# Designing a nanobody against a ProQ/FinO family protein

How can one binding surface satisfy both oily and charged groups? This site on an Escherichia coli ProQ/FinO family protein places nonpolar and aromatic side chains alongside acidic and basic ones. A binder has to cover the nonpolar side chains without cutting the charges off from water or a polar partner.

Target sequence: MSTSLKHKQMMEEVIVFLCSRFPKAFSQERSGIRPLKKDILEDIIHELGHDGFRYPVRRALIYYQTRQHYLLKIIRGKWRRDLYGNRIALITQCEKDYAQKKLDNIIASKRLKNNQKHPPQSS

Starting nanobody: QVQLQESGGGLVQAGGSLRLSCKASGITYSRNLRTWYRQAPGKERELVALITSGGEPFTVDSVKGRFTISRDNVQNTVYLEMNNLKPEDTAVYYCNALDIETQEQYWGQGTQVTVSS

Modelled complex:
Amino acid sequence: MSTSLKHKQMMEEVIVFLCSRFPKAFSQERSGIRPLKKDILEDIIHELGHDGFRYPVRRALIYYQTRQHYLLKIIRGKWRRDLYGNRIALITQCEKDYAQKKLDNIIASKRLKNNQKHPPQSS
Amino acid sequence: QVQLQESGGGLVQAGGSLRLSCKASGITYSRNLRTWYRQAPGKERELVALITSGGEPFTVDSVKGRFTISRDNVQNTVYLEMNNLKPEDTAVYYCNALDIETQEQYWGQGTQVTVSS
């Protein structure tokens, strides 16, 4: 098993764990995904009881926050929320612009894959 | 039906060692994350260690270097090797399995660990 695949599987399992432990902050369901407080890693480590989990949680958070559905919630949303679902900060326009750029890259990549499988017809 | 059963708890002198086991039945081929929690009298249940389905272990700082989590996927058993035990480790220890596909959680009944000075 490649190192990249092993890390991806670890991040997926840690995300499921975070959804189970902090259901007001994390969701695998599209409708339940919410923009997170920027320093939420520190809140999670405090709740989980310390630095021993920092590395896997940090990696999982990066993976979670770079997914298409999360980026959409940043672009269309207004508030970042803490572990308990409370509004704590506004999403800045700079953050929305960055999220849009990342989303555009994801969409472009999907169109390239679809064109390889189902080439467009010029007629 | 998924069932988890802890064993290996008991009374031990400070500085001693115990090995907890958590055997699962009904989880044969699903990916599952295994976790040990503990709860001391009058305190909230706290996370101690977890291990991914692929065998990657993590422990909290208060037990790092003293406790080791491991798993045997053939036997569907997770272990917590506890060394250099301290009176503050006294608690009921619970195992948990989190099914990655369904997100369902399963809990054992708990096993008492008592560390005397």

All structures and binding outcomes here are computational predictions, not experimental measurements. Nanobody residues are numbered sequentially, not by an antibody scheme. Each round makes one substitution in the template, the best design up to that point.

## Around Phe53 and along CDR3

Round 1 changes binder Leu50 to Arg in CDR2, where the leucine rests against target Phe53. Probably, this leaves the modelled binder holding the target far less tightly, so the template stays. The variant has no reliable binding position. A likely cause is that a long, charged side chain is hard to accommodate in this nonpolar contact.

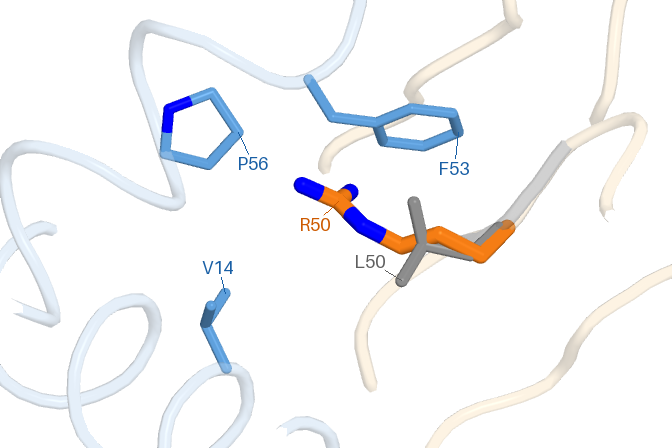
Leu50 to Arg, laid onto the template's pose near target Val14, Phe53 and Pro56, with the old side chain gray, the new one orange and target residues blue. Only one of the repeated predictions is pictured each time, with dashes for its possible hydrogen bonds; only those that persist from model to model count as bonds in the text.

Round 2 changes binder Glu101 to Asp, at a CDR3 position with no steady target contact. The prediction flags little or no change in affinity, and the template stays. The aspartate also stays clear of the target, although binder Arg31 loses its salt bridge to target Glu13. Shortening an acid that has no partner plausibly matters little.

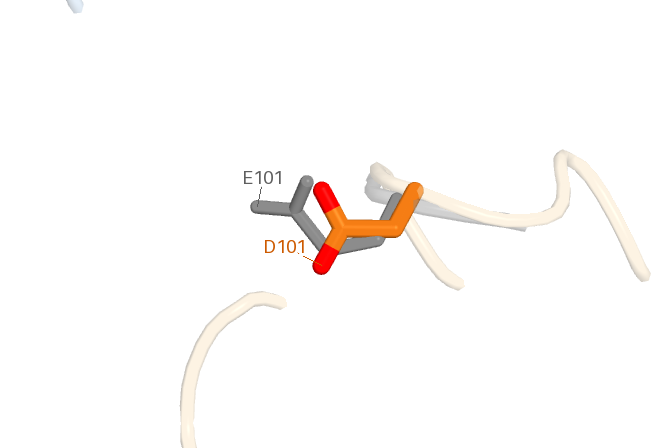
Glu101 to Asp, with no target residue near enough to draw.

Round 3 changes binder Thr59 to Phe in CDR2, where the threonine only grazes target Gly52 and Phe53. Incorporating it is predicted to boost affinity, and the variant becomes the template. The ring merely brushes the same residues, while binder Leu33 and Asp61 lose close contact with target Glu13 and Asp51, respectively. These contacts do not explain the gain.

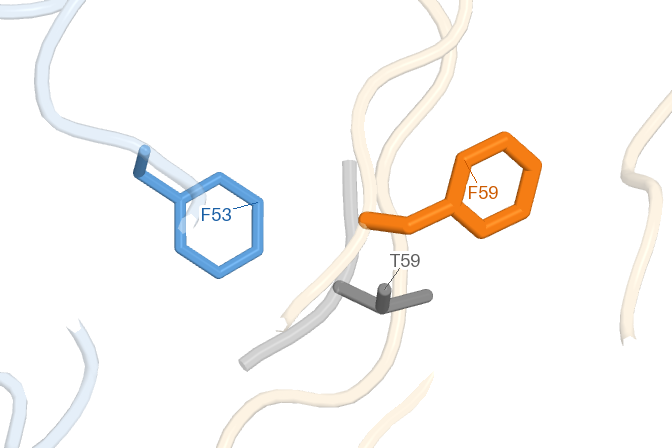
Thr59 to Phe, beside target Phe53.

## The helix face from Glu13 to Phe17

Round 4 changes binder Leu98 to Thr in CDR3, where the leucine lies against target Val16 and Phe17. Under this substitution, the modelled interface becomes much weaker, and Leu98 is retained. Threonine just reaches Val16 and loses Phe17. Binder Leu50 picks up Phe17 amid other shifts, but the shorter, more polar residue seems to leave this hydrophobic patch poorly covered.

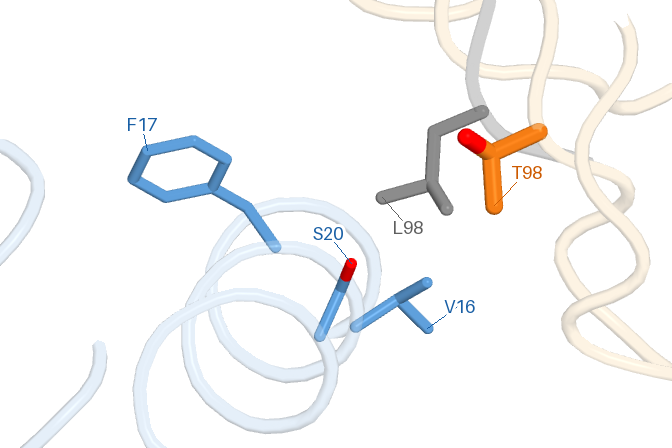
Leu98 to Thr, facing target Val16, Phe17 and Ser20.

Round 5 changes binder Ser53 to Asn in CDR2. The serine hydrogen bonds to target Glu13 through both its backbone and its side chain. The variant is expected to bind far less tightly and is set aside. No dependable complex emerges. Asparagine can also donate hydrogen bonds, but its larger amide may not fit the geometry that a short hydroxyl satisfies.

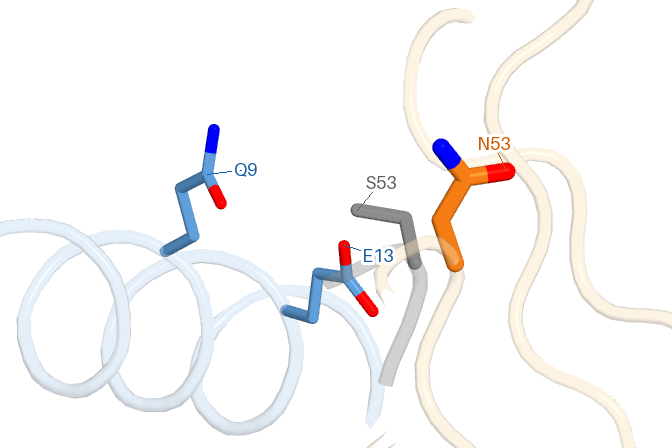
Ser53 to Asn, near target Gln9 and Glu13.

Round 6 changes binder Leu98 to Pro, replacing the side chain that covers target Val16 and Phe17. The calculation flags a large affinity loss, so the template stands. The variant cannot be placed on the target with confidence. Like threonine, proline lacks leucine's reach, and it may also distort the backbone.

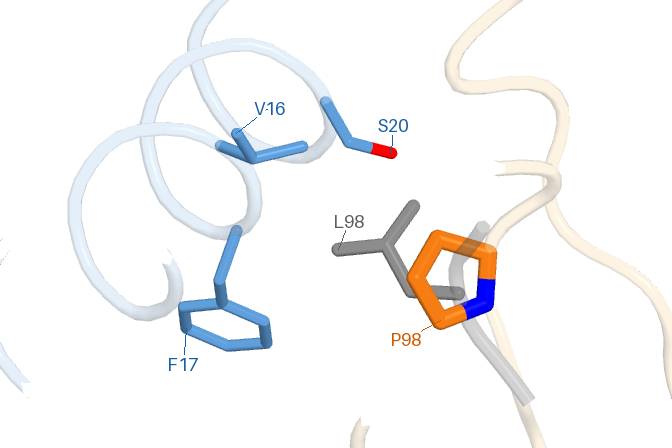
Leu98 to Pro, laid onto the template's pose by target Val16, Phe17 and Ser20.

Round 7 changes binder Asp99 to Ile in CDR3, where the aspartate lightly touches target Val16. Incorporating it is expected to raise affinity, and it joins Phe59 in the template. Isoleucine makes no lasting target contact, though binder Asp61 again meets target Asp51. The contacts offer no clear explanation. Removing a negative charge from a binder that faces an acidic helix might help, as might a change in loop shape.

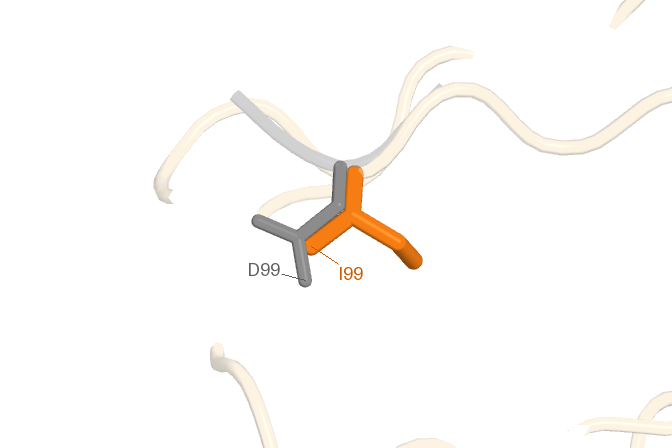
Asp99 to Ile, with no target residue within drawing range.

## CDR1 and the two ends of CDR3

Round 8 changes binder Thr28 to Ile, at a CDR1 position that does not consistently touch the target. The interface is predicted to become weaker, and Thr28 stays. Isoleucine finds no partner either, but nearby binder Arg31 loses its hydrogen bond to the backbone of target Gln9 and its close fit against Gln9 and Glu13. This suggests that a residue outside the interface can help position one within it.

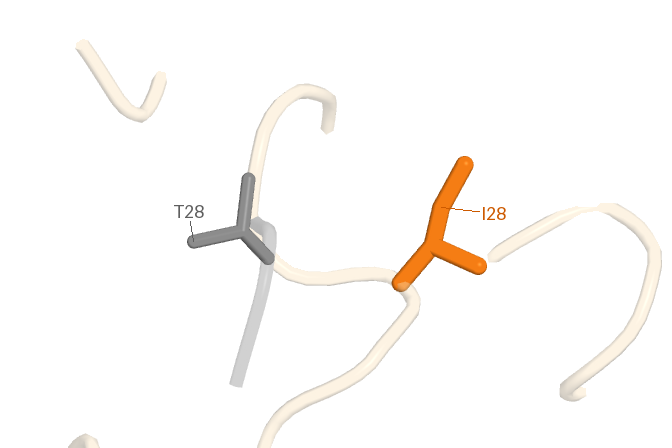
Thr28 to Ile, with the old binder laid onto the new pose and no target residue close enough to show.

Round 9 changes binder Gln105 to Asn in CDR3, where the glutamine hydrogen bonds to target Ser20. Probably, the modelled binder holds on about as tightly as before, and the template is unchanged. Asparagine preserves the bond, while binder Asp61 slips away from target Asp51. Either length of amide appears to serve here.

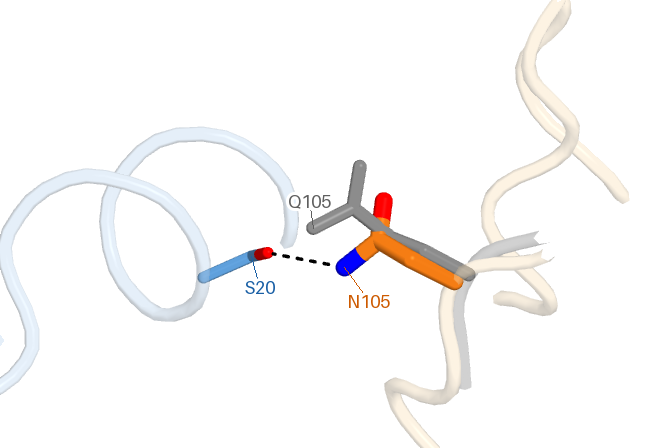
Gln105 to Asn, next to target Ser20.

Round 10 changes binder Leu98 to Gly, at the contact with target Val16 and Phe17. A large predicted loss of affinity is flagged, and the leucine remains. Modelling yields no trustworthy arrangement of the pair. Threonine, proline and glycine affect a backbone very differently, so their shared lack of a long hydrophobic side chain is the simplest explanation.

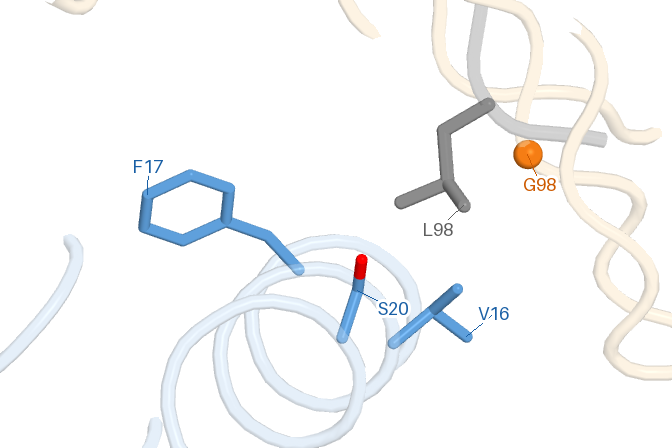
Leu98 to Gly, opposite target Val16, Phe17 and Ser20.

## The helix from Lys6 to Glu13

Round 11 changes binder Glu56 to Met in CDR2, where the glutamate skims target Lys6, His7 and Met10. Incorporating it is predicted to increase affinity, and the variant becomes the template. Methionine settles against all of these residues. Elsewhere, binder Phe58 gains target Tyr55, and binder Asp61 loses close contact with target Asp51. An acid might look natural beside lysine, but a flexible nonpolar chain probably fits better against Met10, the histidine ring and lysine's hydrocarbon stem.

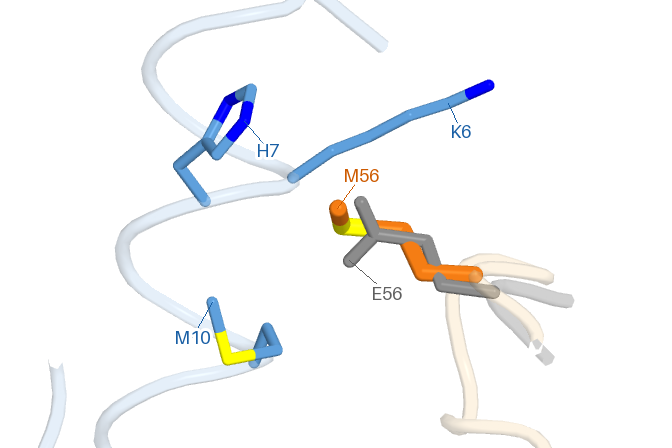
Glu56 to Met, alongside target Lys6, His7 and Met10.

Round 12 changes binder Arg31 to Ser in CDR1. The arginine forms salt bridges with target Glu12 and Glu13, lies along Gln9 and Glu13, and hydrogen bonds to the Gln9 backbone. Under this substitution, the computed interface becomes weaker, so Arg31 stays. Serine only brushes Gln9 and Glu13. A new backbone hydrogen bond from binder Gly54 to Gln9 apparently cannot replace arginine's reach and charge.

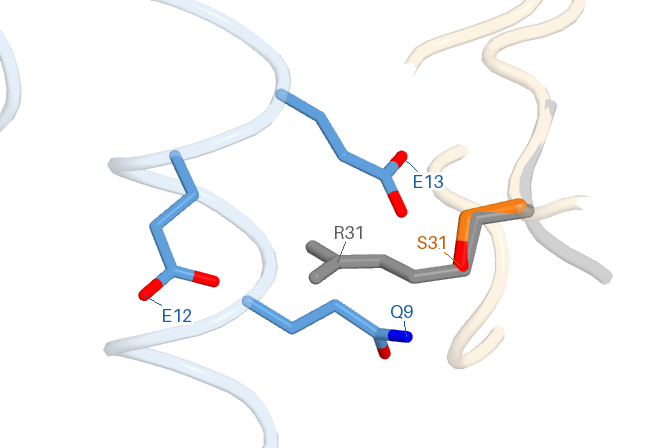
Arg31 to Ser, with target Gln9, Glu12 and Glu13.

Round 13 changes binder Thr52 to Ile in CDR2, where the threonine sits against target Met10. This is predicted to loosen binding and is not carried forward. Isoleucine keeps Met10 and adds target Glu13, while binder Leu33 gains Glu13 and binder Gly54 bonds to target Gln9. However, Arg31 loses the same contacts as in round 8. The extra bulk may displace interactions worth more than those it adds.

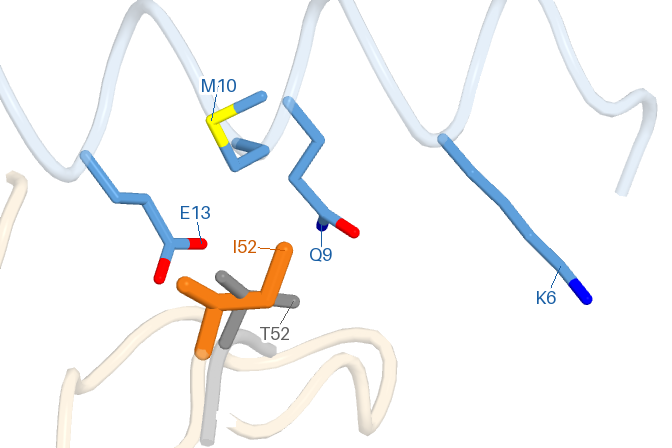
Thr52 to Ile, among target Lys6, Gln9, Met10 and Glu13.

## The aromatic residues Phe17 and Phe53

Round 14 changes binder Leu33 to Tyr in CDR1, where the leucine contacts target Phe17. The prediction flags a steep drop in affinity, and the template is kept. No binding position is modelled with confidence. The space may be too tight for a rigid ring and its hydroxyl.

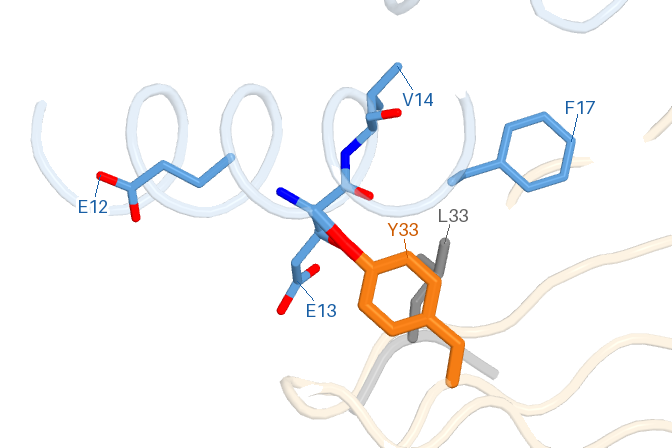
Leu33 to Tyr, near target Glu12, Glu13, Val14 and Phe17.

Round 15 changes binder Leu33 to Phe, at the same contact with target Phe17. Incorporating it is expected to reduce affinity sharply, so Leu33 stays. The ring touches Phe17 and target Glu13, but binder Arg31 again loses its Gln9 contacts and its close fit to Glu13. Since both aromatic variants fare poorly, ring size or shape is a likelier obstacle than tyrosine's hydroxyl alone.

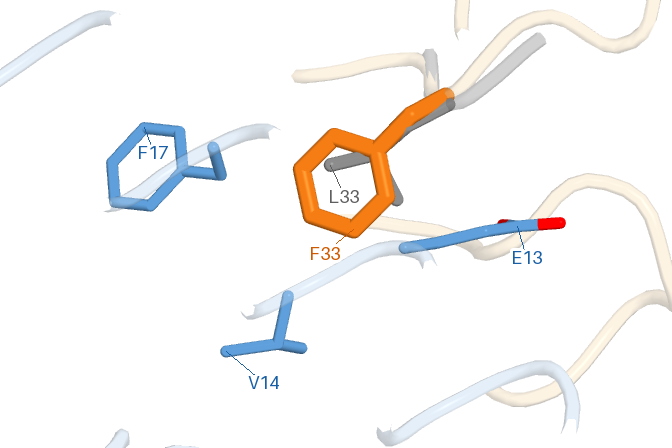
Leu33 to Phe, beside target Glu13, Val14 and Phe17.

Round 16 changes binder Phe58 to Leu in CDR2, where the ring spans target Met10, Phe53, Tyr55 and Pro56. The predicted interface becomes much weaker, and Phe58 is retained. Leucine keeps only Phe53 and Pro56. Binder Met56 also loses target Lys6 and His7, and binder Glu46 loses its hydrogen bond to target His50, with some new contacts forming at binder Leu33 and Asp61. The broad ring seems necessary to bridge this patch and support its neighbours.

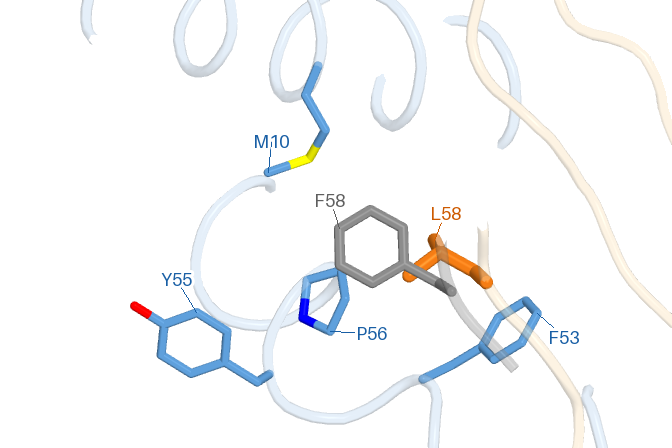
Phe58 to Leu, against target Met10, Phe53, Tyr55 and Pro56.

## What this target wants

The best design combines Thr59 to Phe, Asp99 to Ile and Glu56 to Met. Its interface is confidently modelled, and its predicted binding is far better than that of the starting nanobody.

Final nanobody: QVQLQESGGGLVQAGGSLRLSCKASGITYSRNLRTWYRQAPGKERELVALITSGGMPFFVDSVKGRFTISRDNVQNTVYLEMNNLKPEDTAVYYCNALIIETQEQYWGQGTQVTVSS

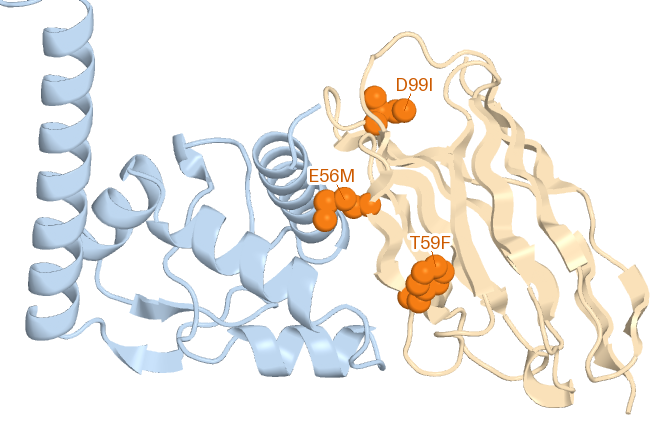
The final complex, with the target pale blue, the binder pale orange and the side chains that differ from the start as orange spheres.

The predictions favor hydrophobic side chains matched to the space available. On the binder, that means Leu98 over target Val16 and Phe17, Leu33 against Phe17, and Leu50 against Phe53. Binder position 58 suits a broad aromatic ring, and position 56 a flexible nonpolar chain beside target Lys6, His7 and Met10. Binder Phe59 and Ile99 are also favored, for reasons their contacts do not reveal.

For the target's acidic pair, Glu12 and Glu13, the predictions favor a long cation at binder position 31, with a small hydroxyl at 53 bonding to Glu13. Either amide at binder position 105 serves target Ser20. The changes to avoid in the binder are arginine at 50, shorter side chains at 31, 58 or 98, aromatic rings at 33, and added bulk at 28, 52 or 53.